# Mutating a nanobody against an ArsR-type protein

The target was a bacterial HTH arsR-type domain-containing protein, or possibly one domain of it.

Target sequence: MLIDQIKALASDIRMQMLEWLKDPEGNFPPQGHGAPKEIGICMTHLQHKAALSASSTSSHLAILQQAGLVEATRIGKWTYFRRNESALAAFAEQLKREL

Starting nanobody: QVQLVESGGGLVQAGGSLRLSCAVSGRIDSNYSVGWFRQAPGKEREFVAGIFWAYGNTYVADSAKGRFTISRDNAKNSVYLQMDSLKPEDTALYYCAAGGQDQSSDFKTVEDVDYWGQGTQVTVSS

The site spanned loop residues P29 to H33, a mostly helical stretch from C42 to S58, and strands carrying R74 and W78 to Y80, with K77 in the loop between them. Numbering is sequential along each chain, with no antibody scheme applied.

All structures and binding outcomes here were computed, and none was measured. A script made each candidate by mutating the working design, the best nanobody up to that point.

## Candidate 1: N31→I

In CDR1, N31 rested against target C42, H45 and W78. With isoleucine there, the design ranked far lower. No reliable pose emerged, but a branched, nonpolar side chain may fit this spot less well than a small amide.

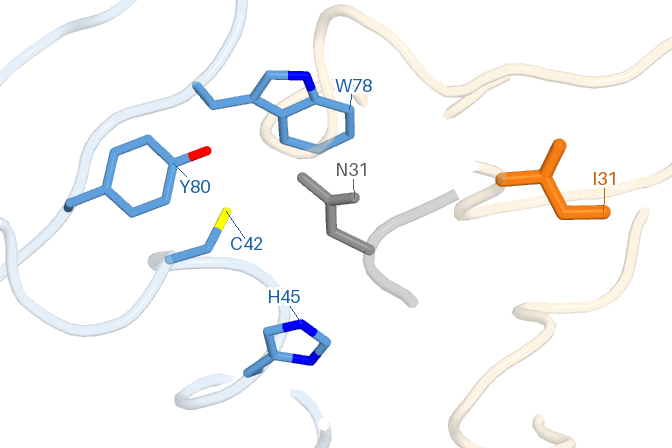
N31→I laid onto the earlier pose, with the old side chain gray, the new one orange, and target C42, H45, W78 and Y80 blue. The close-ups each come from a single predicted structure, whose polar contacts are dashed; the discussion ignores those that don't recur across predictions.

## Candidate 2: Y32→A + D102→E

Y32 leaned on target W78. D102, in CDR3, formed a salt bridge with target R74, touched W78 and hydrogen-bonded to T79. The pair was predicted to weaken binding, and its placement was uncertain. Either lost aromatic contact or an overlong acid could be responsible.

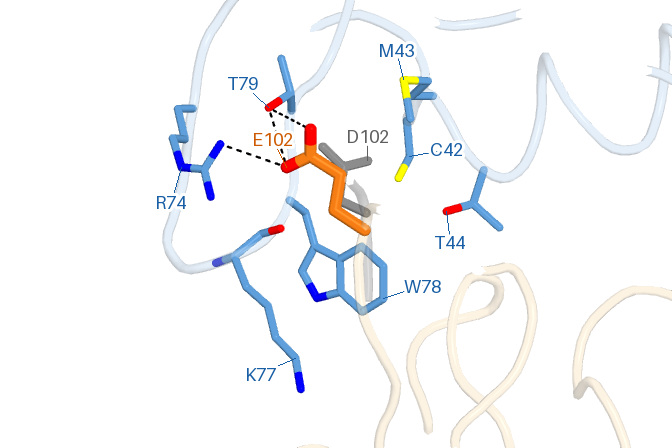
D102→E among target residues including R74, K77, W78 and T79.

## Candidate 3: S30→Q + G100→V

S30 hydrogen-bonded to target H45 and the P30 backbone, while the backbone of G100 bonded to target K77. This candidate ranked much lower and had no dependable pose. Both mutations added bulk, so crowding at either position is plausible.

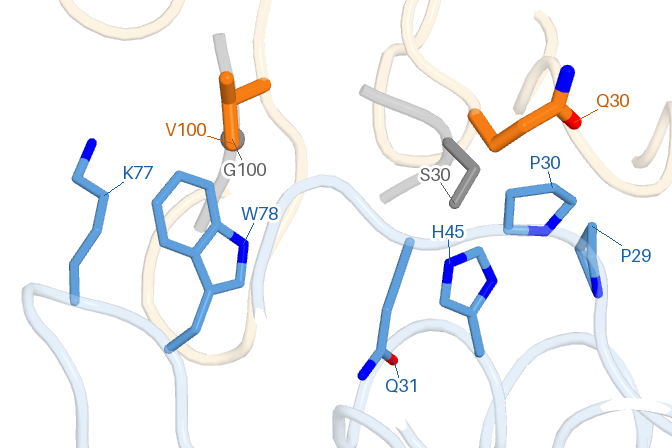
S30→Q + G100→V near target P30, H45, K77 and W78.

## Candidate 4: S30→D

The serine that bonded to target P30 and H45 now changed alone. Aspartate was predicted to destabilize the complex, and the pose was unresolved. Serine's hydroxyl can donate a hydrogen bond to a backbone carbonyl and a carboxylate cannot, which may explain the difference.

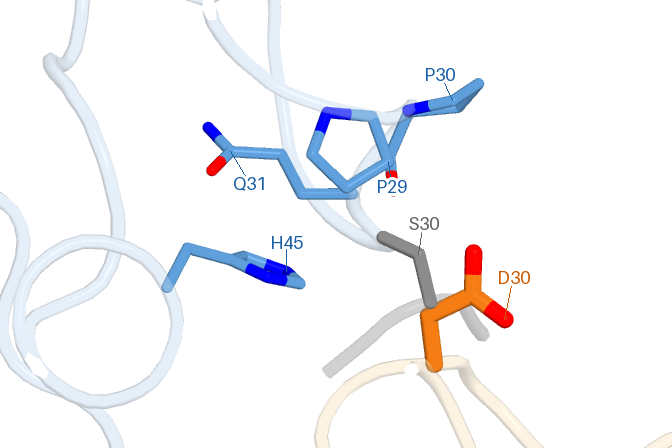
S30→D beside target P29, P30, Q31 and H45.

## Candidate 5: F52→Y + G100→I

F52, in CDR2, lay against target H48, and G100 made its backbone bond to target K77. Predicted binding weakened sharply, leaving no trustworthy contacts to read. As in candidate 3, a branched residue replaced glycine, which casts suspicion on that change without isolating it.

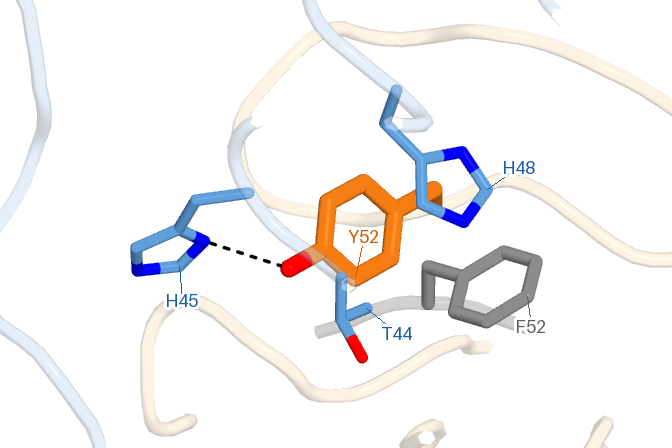
F52→Y with target T44, H45 and H48.

## Candidate 6: Q101→W

Q101 only grazed target T44, K77 and W78. The tryptophan variant ranked lower. Its ring settled against K77, but binder D112 lost its backbone bond to that lysine, and binder A54 lost contact with target P29. Making room for the ring probably disturbed the wider fit.

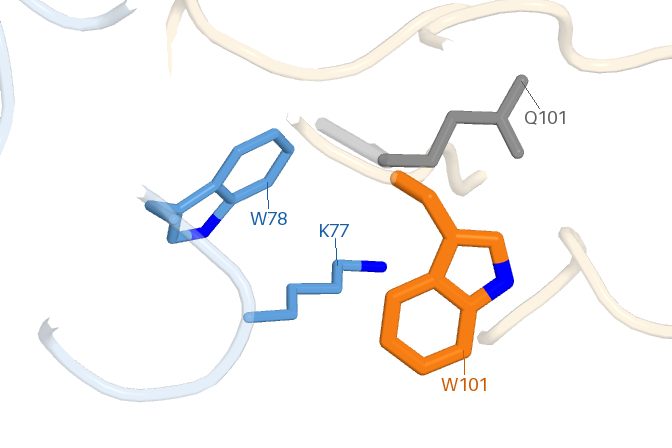
Q101→W next to target K77 and W78.

## Candidate 7: F52→L + D114→T

F52 contacted target H48, and D114 formed a salt bridge with target K77. Together, the mutations were predicted to destabilize the complex severely. No clear pose was found. Threonine cannot supply the bridging charge, a likely cost, although the leucine may have contributed.

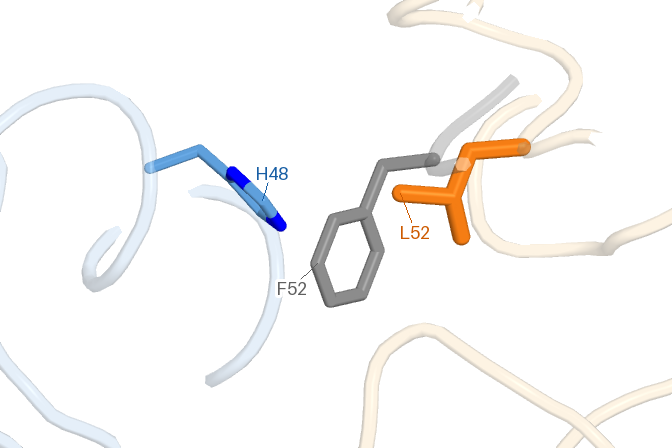
F52→L beside target H48.

## Candidate 8: D114→W

Here only the aspartate paired with target K77 was replaced. The candidate ranked far lower and could not be placed reliably. Losing the salt bridge is the simplest explanation, with tryptophan's bulk a possible second burden.

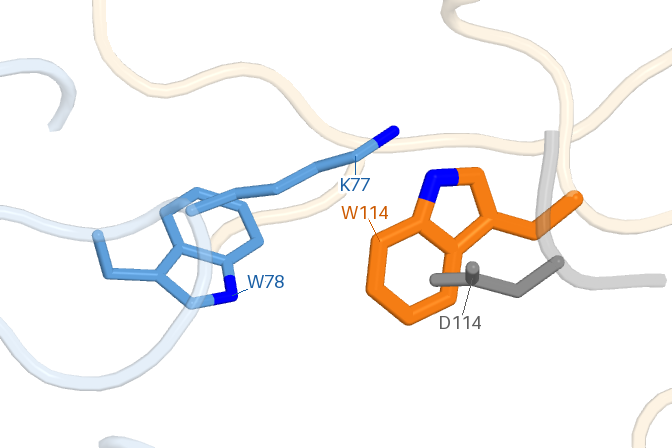
D114→W near target K77 and W78.

## Candidate 9: F52→Q + S105→D

F52 sat against target H48, whereas S105 scarcely reached target A54. These mutations were predicted to strengthen binding, and both entered the working design.

D105 hydrogen-bonded to target Q47 and the A54 backbone and rested on S53. Q52 only brushed target T44 and H48, while binder N31 gained contact with T44. Aspartate often accepts bonds from exposed backbone amides at the start of a helix, so D105 is the likelier source of the gain, though neither mutation was tested alone.

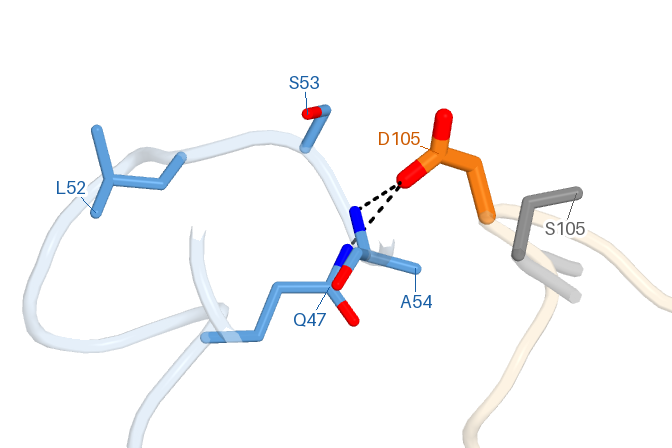
S105→D with target Q47, L52, S53 and A54.

## Candidate 10: D29→E + Y32→R

In CDR1, D29 bonded to the backbone of target G32, and Y32 lay against target W78. The pair ranked higher and was carried forward. E29 kept the backbone bond, R32 made only glancing contact with W78, and binder N31 lost its contact with target T44. These contacts do not explain the improvement.

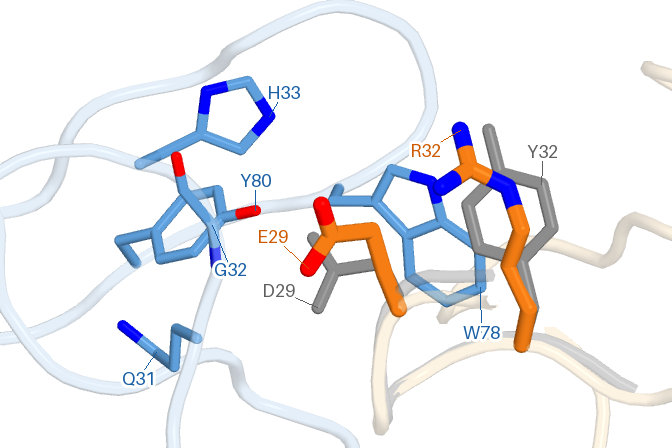
D29→E + Y32→R near target Q31, G32, H33, W78 and Y80.

## Candidate 11: D105→G + D114→A

D105 engaged target Q47, S53 and A54, while D114 paired with target K77. Removing both acids was predicted to weaken binding greatly, and no convincing pose remained. Neither replacement can make side-chain hydrogen bonds, so two separate anchors were probably lost.

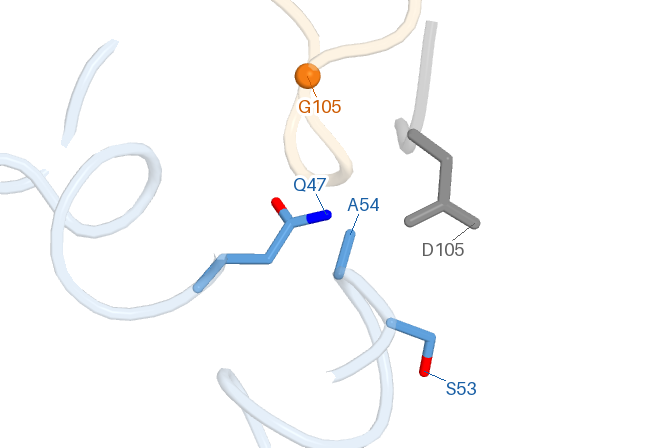
D105→G laid onto the earlier pose, with target Q47, S53 and A54.

## Candidate 12: E29→N

E29 hydrogen-bonded to the backbone of target G32. Asparagine ranked much lower, with an uncertain pose. Both aspartate and glutamate had made this bond, and asparagine is about the size of aspartate, so charge may matter more here than length.

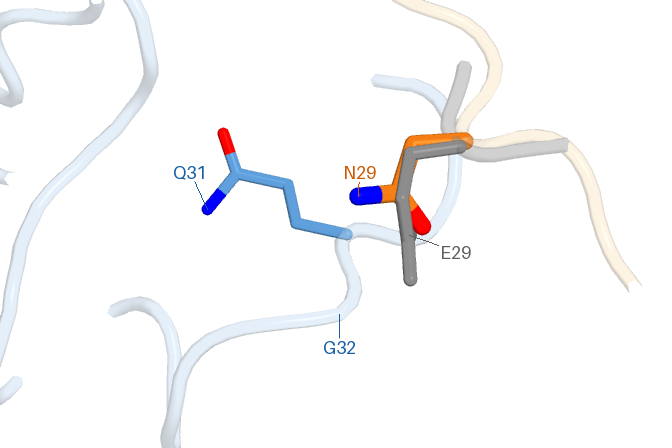
E29→N laid onto the earlier pose, beside target Q31 and G32.

## Candidate 13: K108→L

K108, in CDR3, had no persistent contact with the target. Leucine was predicted to stabilize the complex and joined the working design.

L108 had no lasting contact either, but binder D106 gained a hydrogen bond to target H48, and binder D105 shifted its packing from target S53 to A54. The effect was presumably indirect, perhaps through loop shape or the removal of a positive charge near these acids.

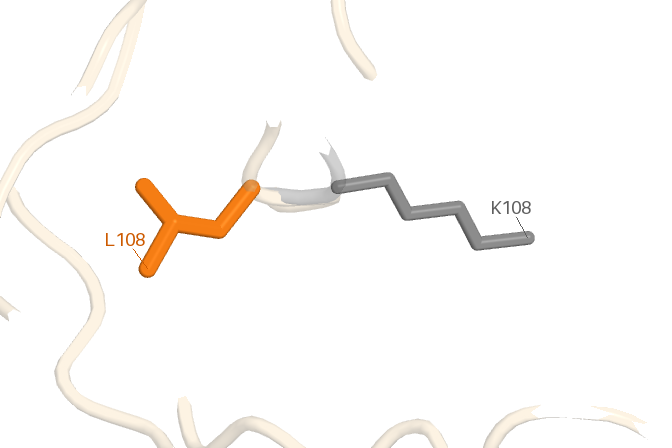
K108→L, with no target residue close enough to be drawn.

## Candidate 14: R32→Y

R32 just skimmed target W78. Restoring tyrosine left the ranking essentially unchanged, and the working design kept arginine. Y32 rested on W78 again, binder N31 regained target T44, and binder E29 regained a bond to the target G32 backbone. The added contacts brought no clear predicted benefit.

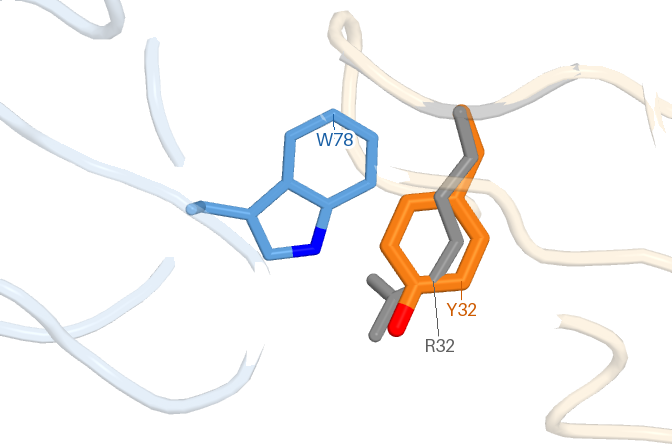
R32→Y beside target W78.

## Candidate 15: S30→L + N31→M

S30 bonded to target P30 and H45, and N31 nestled against target C42 and W78. Predicted binding was far weaker, with no credible pose. In line with candidates 1 and 4, this stretch seems to suit small, neutral, polar residues.

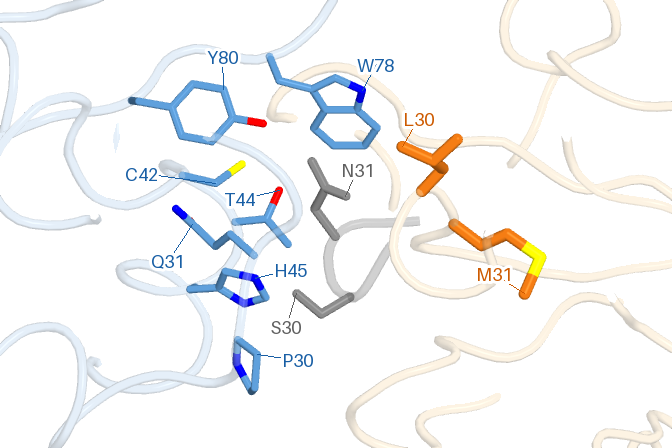
S30→L + N31→M laid onto the earlier pose, near target P30, C42, H45 and W78.

## Candidate 16: Y55→W + D112→E

Y55, in CDR2, lay across target P29, H45 and H48 and hydrogen-bonded to H45. The backbone of D112 bonded to target K77. The candidate ranked far below the working design.

Both replacements kept those interactions, and W55 also reached target K49. Binder Q52 and N57 gained contact with target H48, and binder A54 with target P29, while binder N31 lost target C42. That single loss hardly accounts for so large a drop.

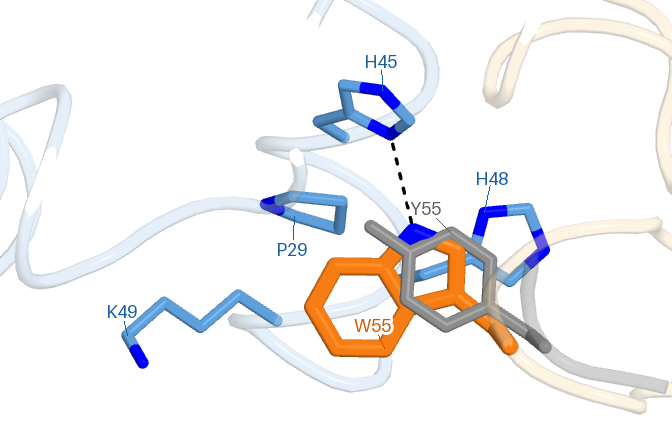
Y55→W with target P29, H45, H48 and K49.

## Candidate 17: D112→G + D114→Y

Both aspartates held target K77, D112 through its backbone and D114 through its charge. Replacing them was predicted to destabilize the complex strongly, and no firm pose resulted. The missing salt bridge is again a likely cause, and glycine may also have loosened the loop.

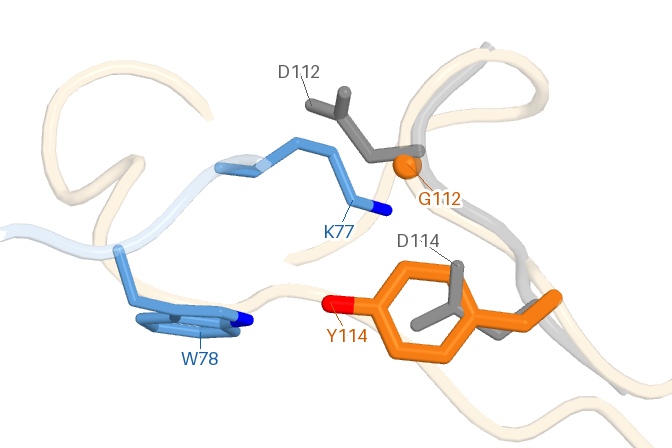
D112→G + D114→Y laid onto the earlier pose, near target K77 and W78.

## Candidate 18: D105→E + D106→W

D105 bonded to target Q47 and the A54 backbone, and D106 touched and bonded to target H48. This pair ranked much lower. E105 kept only the Q47 bond, and W106 made no sustained contact, although binder D102 gained packing against target T79. The short acids probably matched the spacing of their partners better.

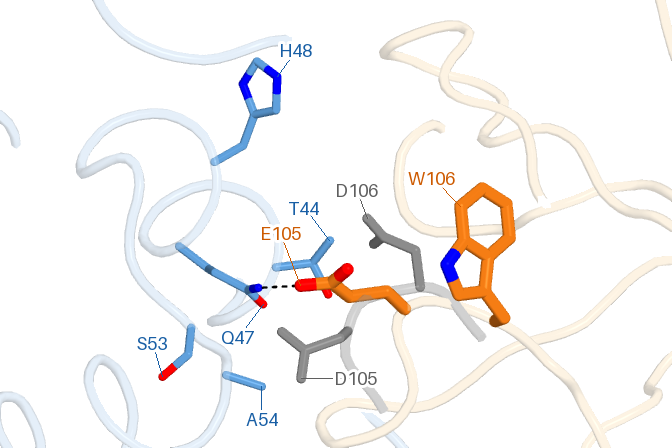
D105→E + D106→W with target T44, Q47, H48, S53 and A54.

## Candidate 19: N31→L + Y55→F

N31 contacted target C42 and W78, while Y55 covered target P29, H45 and H48 and bonded to H45. The mutations were predicted to weaken binding drastically, and the pose was unreliable. Each roughly preserved size while removing a polar group, suggesting that polarity matters at one or both positions.

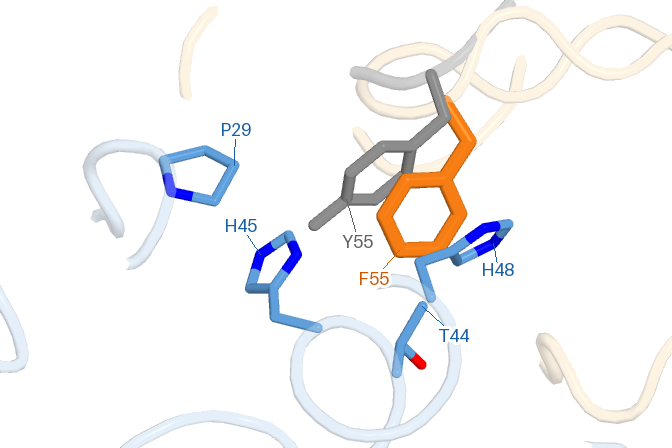
Y55→F laid onto the earlier pose, with target P29, T44, H45 and H48.

## The resulting design

Candidate 13 was the best overall, carrying D29→E + Y32→R + F52→Q + S105→D + K108→L. It ranked far higher than the starting nanobody, and its interface was modelled with confidence.

Final sequence: QVQLVESGGGLVQAGGSLRLSCAVSGRIESNRSVGWFRQAPGKEREFVAGIQWAYGNTYVADSAKGRFTISRDNAKNSVYLQMDSLKPEDTALYYCAAGGQDQSDDFLTVEDVDYWGQGTQVTVSS

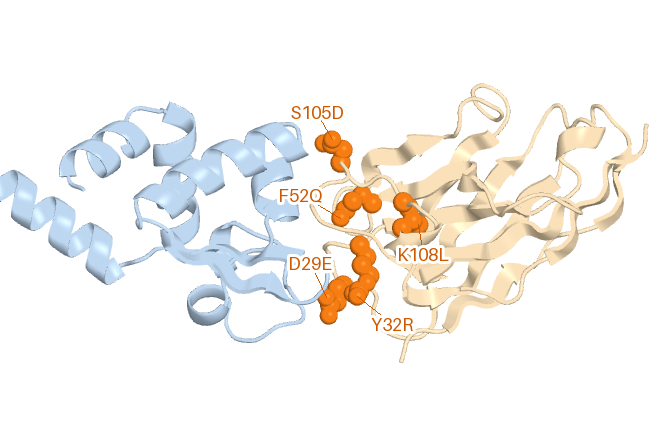
The whole final complex, with the target pale blue, the binder pale orange, and side chains that differ from the start as orange spheres.

## What this target wants from a binder

The predictions favor short acids along CDR3. Binder D102 paired with target R74 and bonded to T79, D105 bridged target Q47 and the A54 backbone, D106 engaged target H48, and D114 paired with target K77. That lysine also bonded to the backbones of binder G100 and D112, making it a hub of the modelled interface. Of these binder positions only D114 was mutated alone, so the case for the others is less direct.

Around target H45 and W78, the predictions favor small polar residues at binder S30 and N31, together with the ring and hydroxyl of Y55. They also prefer an acid at binder position 29, although its bond did not appear in every model, and leucine over lysine at 108. Binder position 32 accepted tyrosine or arginine, and 52 could do without its ring, at least alongside D105.

The changes to avoid, by these predictions, are removing or lengthening the CDR3 acids, putting hydrophobic residues at binder positions 30 and 31 or an acid at 30, and adding bulk at 55, 100 or 101. Well-placed polar groups generally fared better than larger side chains, even those that added contacts.